The starting design is a 77-residue minibinder modelled against a bacterial mRNA interferase.

Target: MVTRFEIYFVEFDPTKGSENNKTRPGVILSPDEMNNALNTVIIAPLTSTLKNYPSRIDCKVESKKGQIALDQLRCVDKSRLKKRLAILSENEQTEVLEVLRQMFSK

Starting design: GKKELSFDEFIKELVKFFLKNKKKFKKEEYKNAEGIKKIFEALIKNIEKEKKVKFSDESIDIFLRLGFFLVKNELNQ

Predicted complex (target, then binder):
């Protein structure tokens, strides 16, 4: 149903909310084995606040500049994935995988 | 140095472990944060022994947080 590297609007506030400002873009980073087996996915938020951190990866979604915040990984239930926006480019996917390797290997 | 288990390989192990133990996580003794974290701490130690790898302190902290929130999100069903 959902696939790794897809970008969704993600509902971060579990209370009732009808405003778009309660959903923010997030990238699915969990492997598809998890995405297919569980109700939960691992996601990194996309942010327009640009930082010079090694855990931040530059990206574009619908021509808007942003960063994937790998320092803010979180688990969310699939029900909070509201609308699919895009998928990371091949170059963006490669950069994500490289930084994940650096963050989790010695 | 030796290569650590990759993020993807660890997530696969985490998922297998959760599915194998899903019913145990529903029991009262596993409903608090400390109990859940101890279980995943033991899992990490077993992986380190079996695979002969060493996780950094930062990786362990992230893995424990992911394990905790995985249980919480899945048991809200």
């Amino acid at each position: 149903m959902v696939t790794r590297f897809e970008i969704y609007f993600v509902e971060f506030d579990p209370t009732k909310g009808s405003e778009n400002n309660k959903t923010r873009p997030g990238v699915i980073l969990s492997p598809d084995e998890m995405n297919n087996a569980l109700n939960t996915v691992i996601i990194a938020p996309l942010t327009s606040t640009l930082k010079n951190y090694p855990s931040r990866i530059d990206c574009k979604v619908e021509s808007k500049k942003g960063q994937i915040a790998l320092d803010q990984l979180r688990c969310v239930d699939k029900s909070r994935l509201k609308k699919r926006l895009a998928i990371l480019s091949e170059n963006e996917q490669t950069e994500v995988l490289e930084v994940l390797r650096q963050m989790f290997s010695k | 140095g030796k290569k650590e288990l990759s993020f993807d390989e660890f997530i696969k192990e985490l998922v297998k472990f959760f599915l194998k133990n899903k019913k145990k996580f529903k029991k009262e003794e596993y409903k608090n944060a400390e109990g859940i974290k101890k279980i995943f701490e033991a899992l990490i130690k077993n992986i380190e022994k079996e695979k002969k790898v060493k996780f950094s302190d930062e990786s362990i902290d992230i893995f424990l947080r992911l394990g905790f929130f995985l249980v919480k999100n899945e048991l809200n069903q």

The binder meets the target with its first and third helices. Binder F7, I11, I62, F63 and L66 cover a hydrophobic patch that includes target I42 and F104, while binder V15, F18 and L70 gather around target L38. Binder D8 and K12 form salt bridges with target R4 and E33, respectively. All structures and outcomes here come from computation, with no experiment behind them. Each mutant is built on and compared with the reference, the best design up to that point.

The first mutant, E74I, comes out behind the starting design in the prediction. Binder E74 lies against target L38 and N39 and forms hydrogen bonds with the backbone of N39 and T40. The mutant cannot be placed reliably, so its contacts are unknown, but an isoleucine side chain cannot make those bonds.

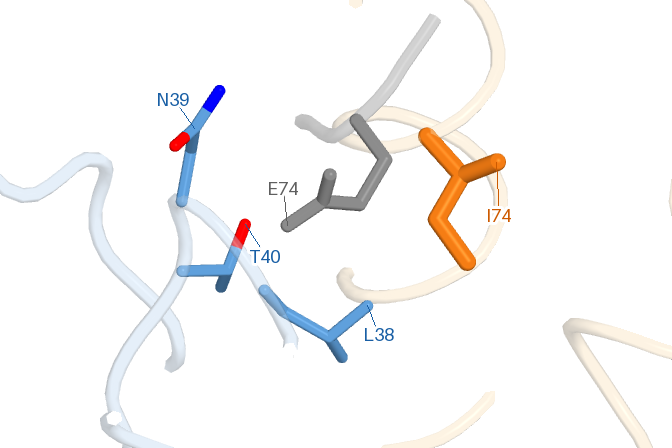
E74I beside target L38, N39 and T40, with the old side chain in gray, the new one in orange and target residues in blue. Throughout, dashed lines are the polar contacts of just the one model drawn; the text goes by what most predictions agree on, which may be fewer bonds.

With K12V, predicted affinity decreases sharply. Binder K12, in the first helix, both touches target E33 and pairs with its charge. Valine is uncharged, short and poorly suited to helices, any of which could contribute; the model settles on no clear binding mode.

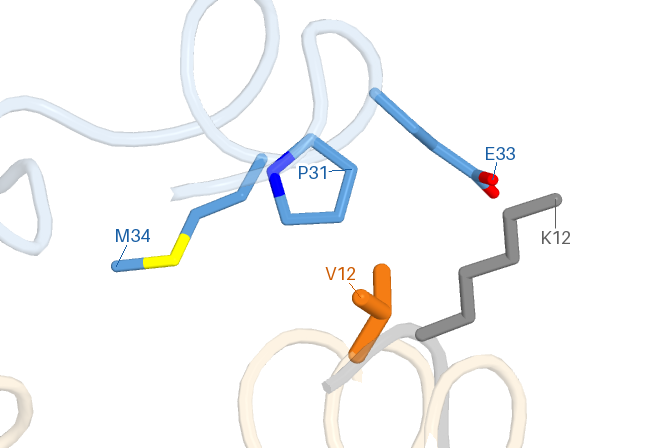
K12V laid onto the earlier pose, near target P31, E33 and M34.

The pair E4D and E74S is disfavored by the calculation. Binder E4 is a loop residue touching target S105, and aspartate shortens it. Serine at position 74 is polar but probably too short to reach the backbone that glutamate binds. The placement is uncertain, and neither replacement can be singled out.

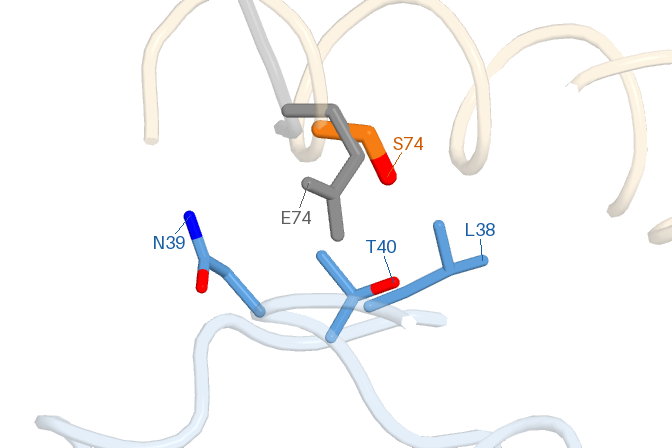
E74S with target L38, N39 and T40.

K12L scores below the reference, again without a dependable structure. Like valine, leucine gives up the salt bridge to target E33. Its longer reach and better fit to a helix may explain the milder penalty.

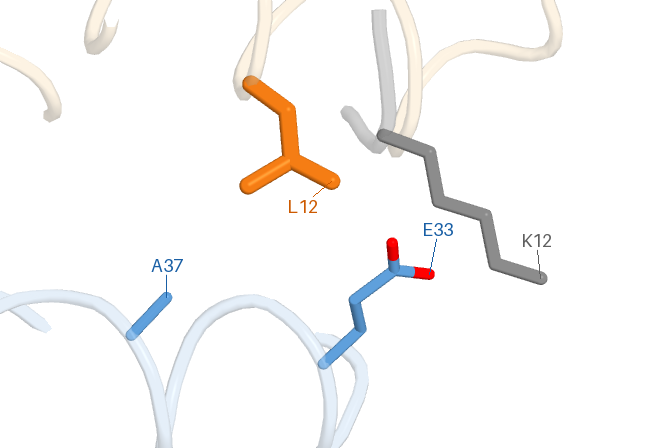
K12L superposed on the earlier pose, beside target E33 and A37.

When L19Q and L70Y are combined, the modelled interaction gets weaker. Binder L19 only grazes target L38, whereas binder L70 rests against it. Glutamine adds polarity beside this nonpolar residue and tyrosine adds bulk, but with no trustworthy model either could be responsible.

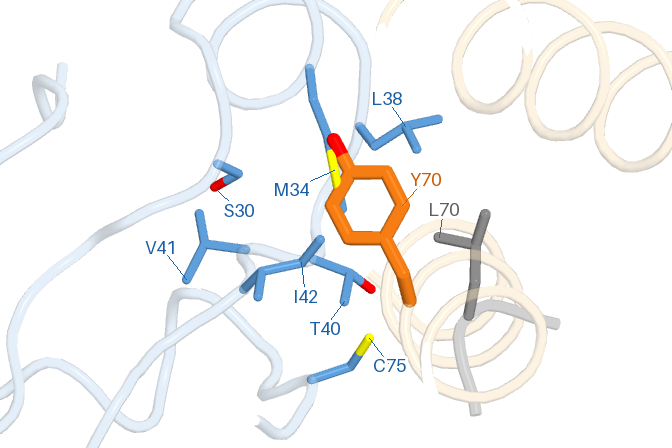
L70Y laid onto the earlier pose, among target residues including M34, L38, T40 and I42.

F18L together with E74I also comes out behind in the prediction, and its position on the target is unresolved. Leucine offers target L38 less surface than binder F18 does, and the hydrogen-bonding side chain at 74 is again removed. Since E74I is unfavorable alone, this says little about F18L.

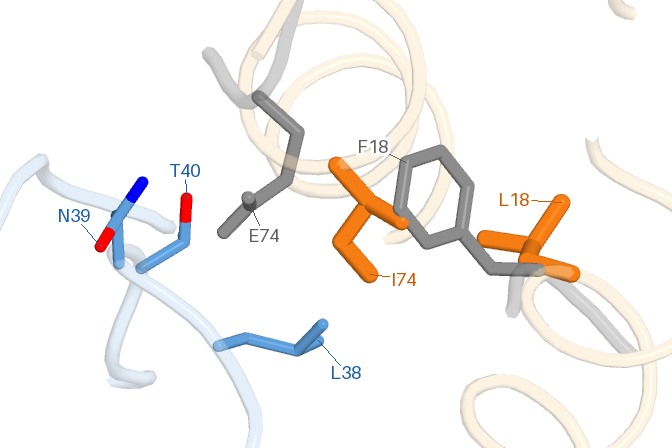
E74I and F18L placed on the earlier pose, with target L38, N39 and T40.

The mutant carrying I11Y and L66M scores far below the reference. Binder I11 sits among target P31, M34 and I42, and binder L66 meets I42 from the third helix. A tyrosine ring may crowd this central patch, although no reliable complex emerges and the methionine's share is unknown.

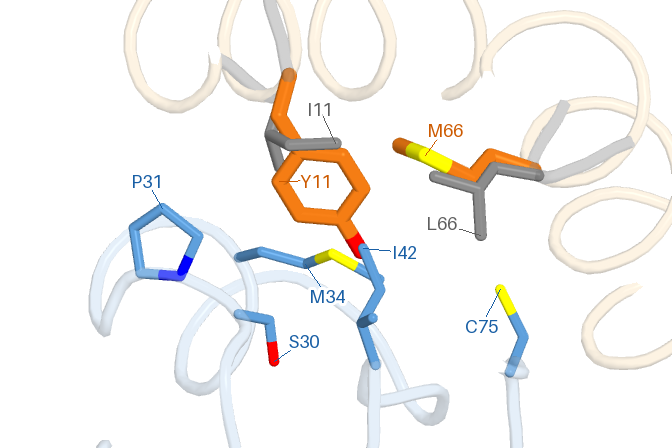
I11Y and L66M laid onto the earlier pose, near target P31, M34, I42 and C75.

With F69E, predicted affinity increases greatly. Binder F69, in the third helix, simply rests against target C75. Glutamate keeps that contact and adds a salt bridge to target R74 and a hydrogen bond to the C75 backbone. This target strand offers both a positive charge and an available backbone group, which a carboxylate can use and a phenyl ring cannot. The binder also shifts, bringing its L5 against target L100 and R101 and its S6 against target F104. F69E is carried forward as the new reference.

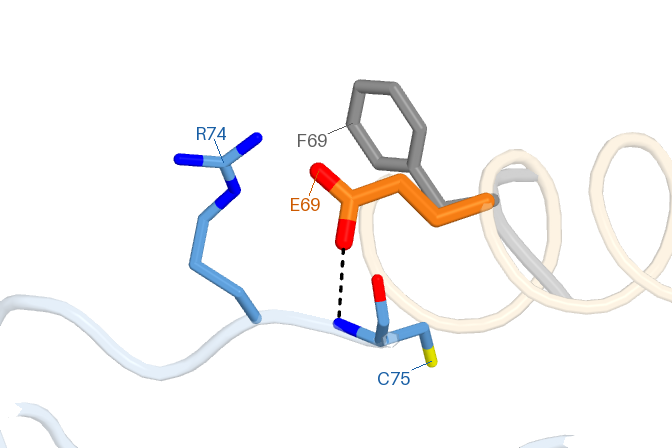
F69E with target R74 and C75.

N73Q leaves the modelled interaction essentially unchanged. Binder N73, one helical turn from E69, touches target T40 and hydrogen-bonds to the backbone of target C75. The longer glutamine keeps only the T40 contact, and binder L5 leaves target L100. Neither lost contact appears essential, and the reference keeps asparagine.

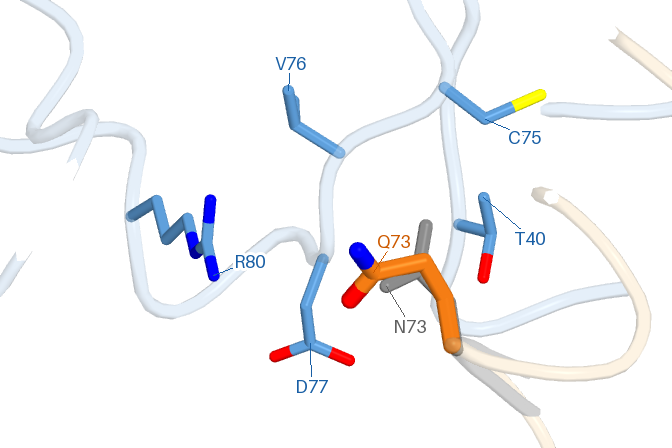
N73Q beside target T40, C75, V76, D77 and R80.

F7S is strongly disfavored by the calculation. In the reference, the ring of binder F7 lies among target I42, L100 and F104. A small polar serine would leave this hydrophobic site unfilled, a likely reason why the mutant has no well-defined placement.

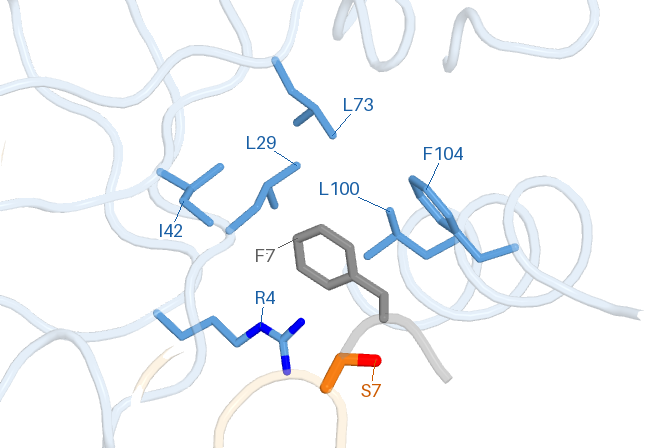
F7S superposed on the earlier pose, with target residues including I42, L73, L100 and F104.

V15F comes out behind in the prediction. Binder V15 fits against target M34 and L38, and phenylalanine extends to target E33 and A37 as well. Elsewhere, binder E4 gains a salt bridge to target R101 and binder F55 and I62 find new contacts, while L5 and S6 lose theirs. The contacts do not clearly explain the decline; the larger ring may displace the first helix.

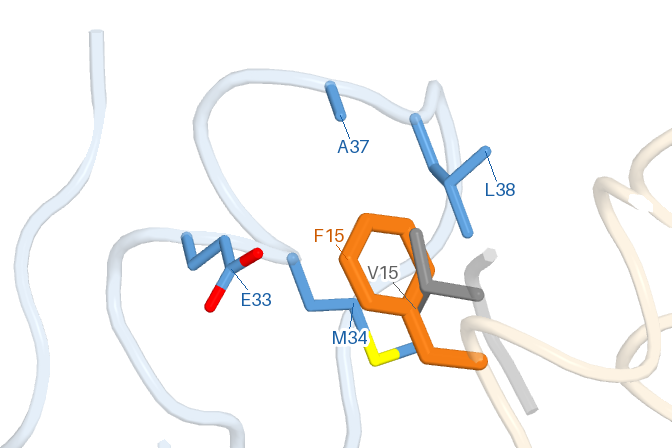
V15F with target E33, M34, A37 and L38.

With E69N, the modelled interaction gets much weaker. Asparagine loses the salt bridge to target R74 and the bond to the C75 backbone, touching target L73 and M103 instead as the binder moves. Binder L5 and S6 also come away. Taken with F69E, this suggests that polarity alone is insufficient at position 69, and that glutamate's charge, length or both are needed.

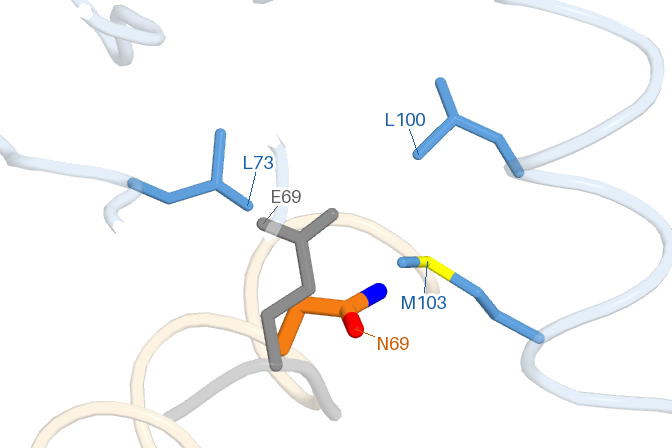
E69N with the old binder laid onto the new pose, near target L73, L100 and M103.

K12L combined with S59G scores above the reference. Leucine at binder position 12 gives up the salt bridge but lies against both target P31 and E33. In the third helix, binder S59 touches target F104, whereas glycine forms a backbone-to-backbone hydrogen bond with target M103, perhaps because it allows a closer approach. Binder E4 now reaches target R101 and S105, and binder F10 meets target F104, while the L5 and S6 contacts disappear. K12L alone was unfavorable before F69E was present, so the gain may reflect glycine, the shifted pose or the combination. Both replacements enter the reference.

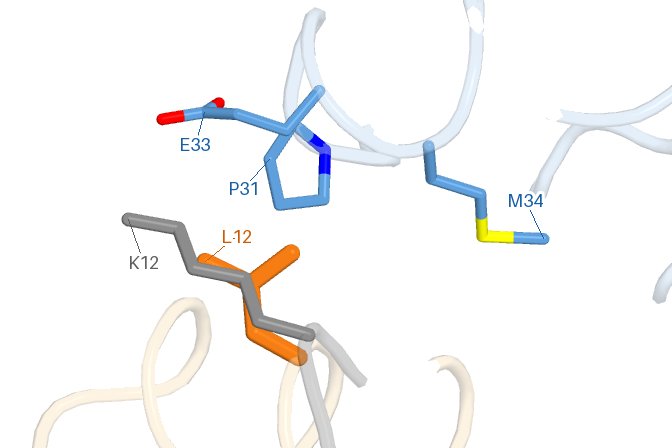
K12L with target P31, E33 and M34.

Predicted affinity decreases for L12W with F63I. Tryptophan at binder position 12 retains target E33 but loses P31, and isoleucine at 63 still touches target F104. Binder F55 gains a contact with F104 as F10 loses one, and the bond from binder G59 to target M103 is gone. A poor fit of the large indole is plausible, but so is a cost from removing the ring at 63.

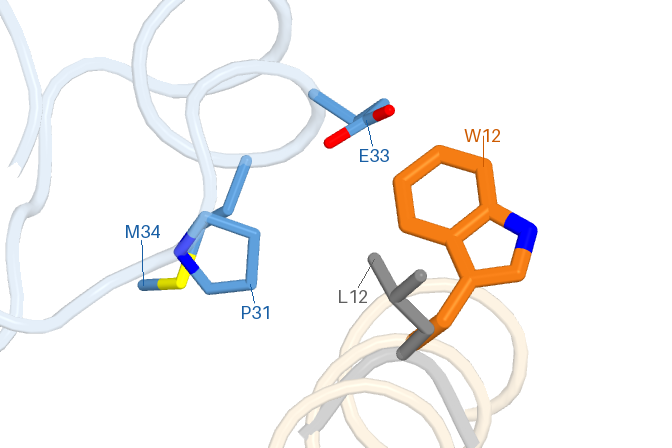
L12W beside target P31, E33 and M34.

F10L with K54E scores about level with the reference. Leucine at binder position 10 keeps the contact with target F104. In a binder loop, E54 preserves the backbone hydrogen bond to target K106 and adds a salt bridge to it. Binder F7 and F55 gain hydrophobic contacts, while G59 and N73 lose contacts with target M103 and V76, respectively. The new charge pair brings no net benefit, and the reference stands.

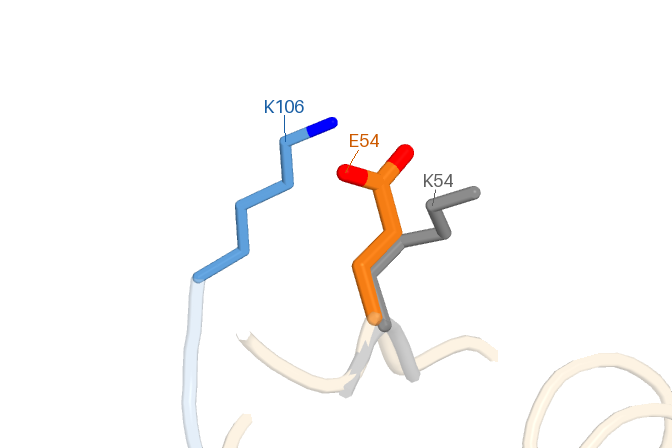
K54E, from the double mutant, with target K106.

K54E alone likewise makes no appreciable difference to the prediction. The backbone bond to target K106 persists, this time without a salt bridge, and binder E4 and I62 lose contact with target S105 and L73, respectively. Position 54 seems to work through its main chain, which would explain why it tolerates either charge.

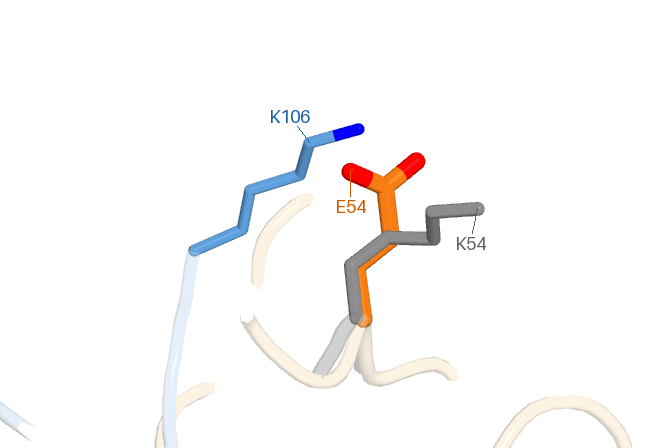
K54E, as a single replacement, with target K106.

For F10L alone, the calculation is again neutral. Leucine covers target F104 in place of the ring, binder F7 gains target I42, and binder F55 reaches F104. The bond from binder G59 to target M103 is lost without a net penalty, so it may not be what drove the earlier gain.

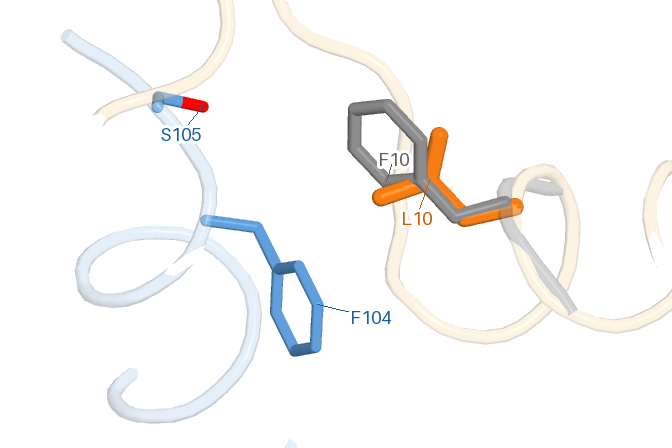
F10L beside target F104 and S105.

I11A with L70F is disfavored by the calculation. Alanine at binder position 11 keeps target P31 but no longer reaches I42, while phenylalanine at 70 adds target L38 to the existing T40 contact. Binder L5 and F7 gain contacts, but E4 loses target R101 and S105, and D8 leaves target P31. A gap at position 11 or crowding at 70 could account for the result.

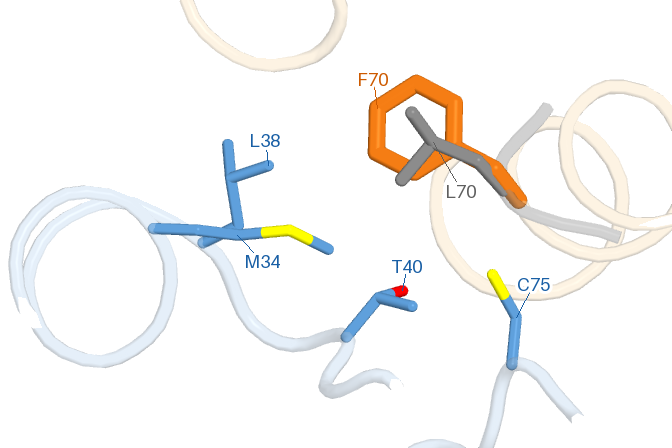
L70F with target M34, L38, T40 and C75.

The best design overall carries K12L, S59G and F69E. Its interface is modelled with confidence, and it scores far above the starting design.

Final design: GKKELSFDEFILELVKFFLKNKKKFKKEEYKNAEGIKKIFEALIKNIEKEKKVKFSDEGIDIFLRLGFELVKNELNQ

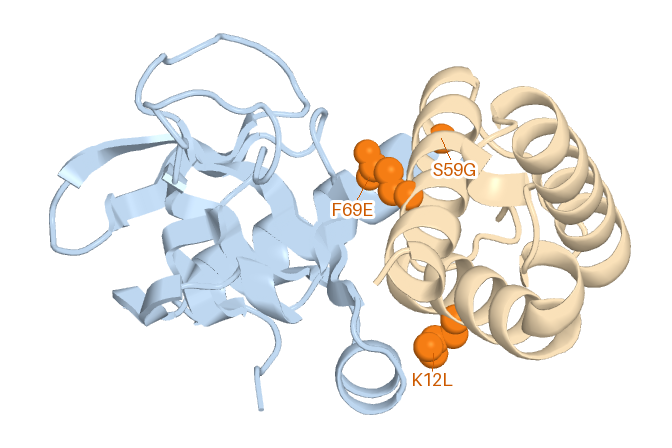
The final complex, with the target in pale blue, the binder in pale orange and side chains that differ from the start as orange spheres.

For this target, the predictions favor a hydrophobic center anchored by two glutamates. Binder E69 engages target R74 and the C75 backbone, and does far better than phenylalanine or asparagine. Binder E74 holds the backbone of target N39 and T40, and every mutant lacking it falls behind. The center calls for a large hydrophobic side chain at binder position 7, against target L73, L100 and F104, supported by I11, I62, F63 and L66, although these were not varied singly. Near target M34 and L38, compact valine is preferred to phenylalanine at position 15.

Leucine at binder position 12 is favored only in the company of G59 and E69; in the starting design, lysine does better than either leucine or valine. Positions 10, 54 and 73 tolerate the alternatives tried. The calculations argue against a small polar residue at 7, against giving up either anchoring glutamate, and against adding aromatic bulk at 11, 12, 15 or 70, though only at 15 is that effect isolated.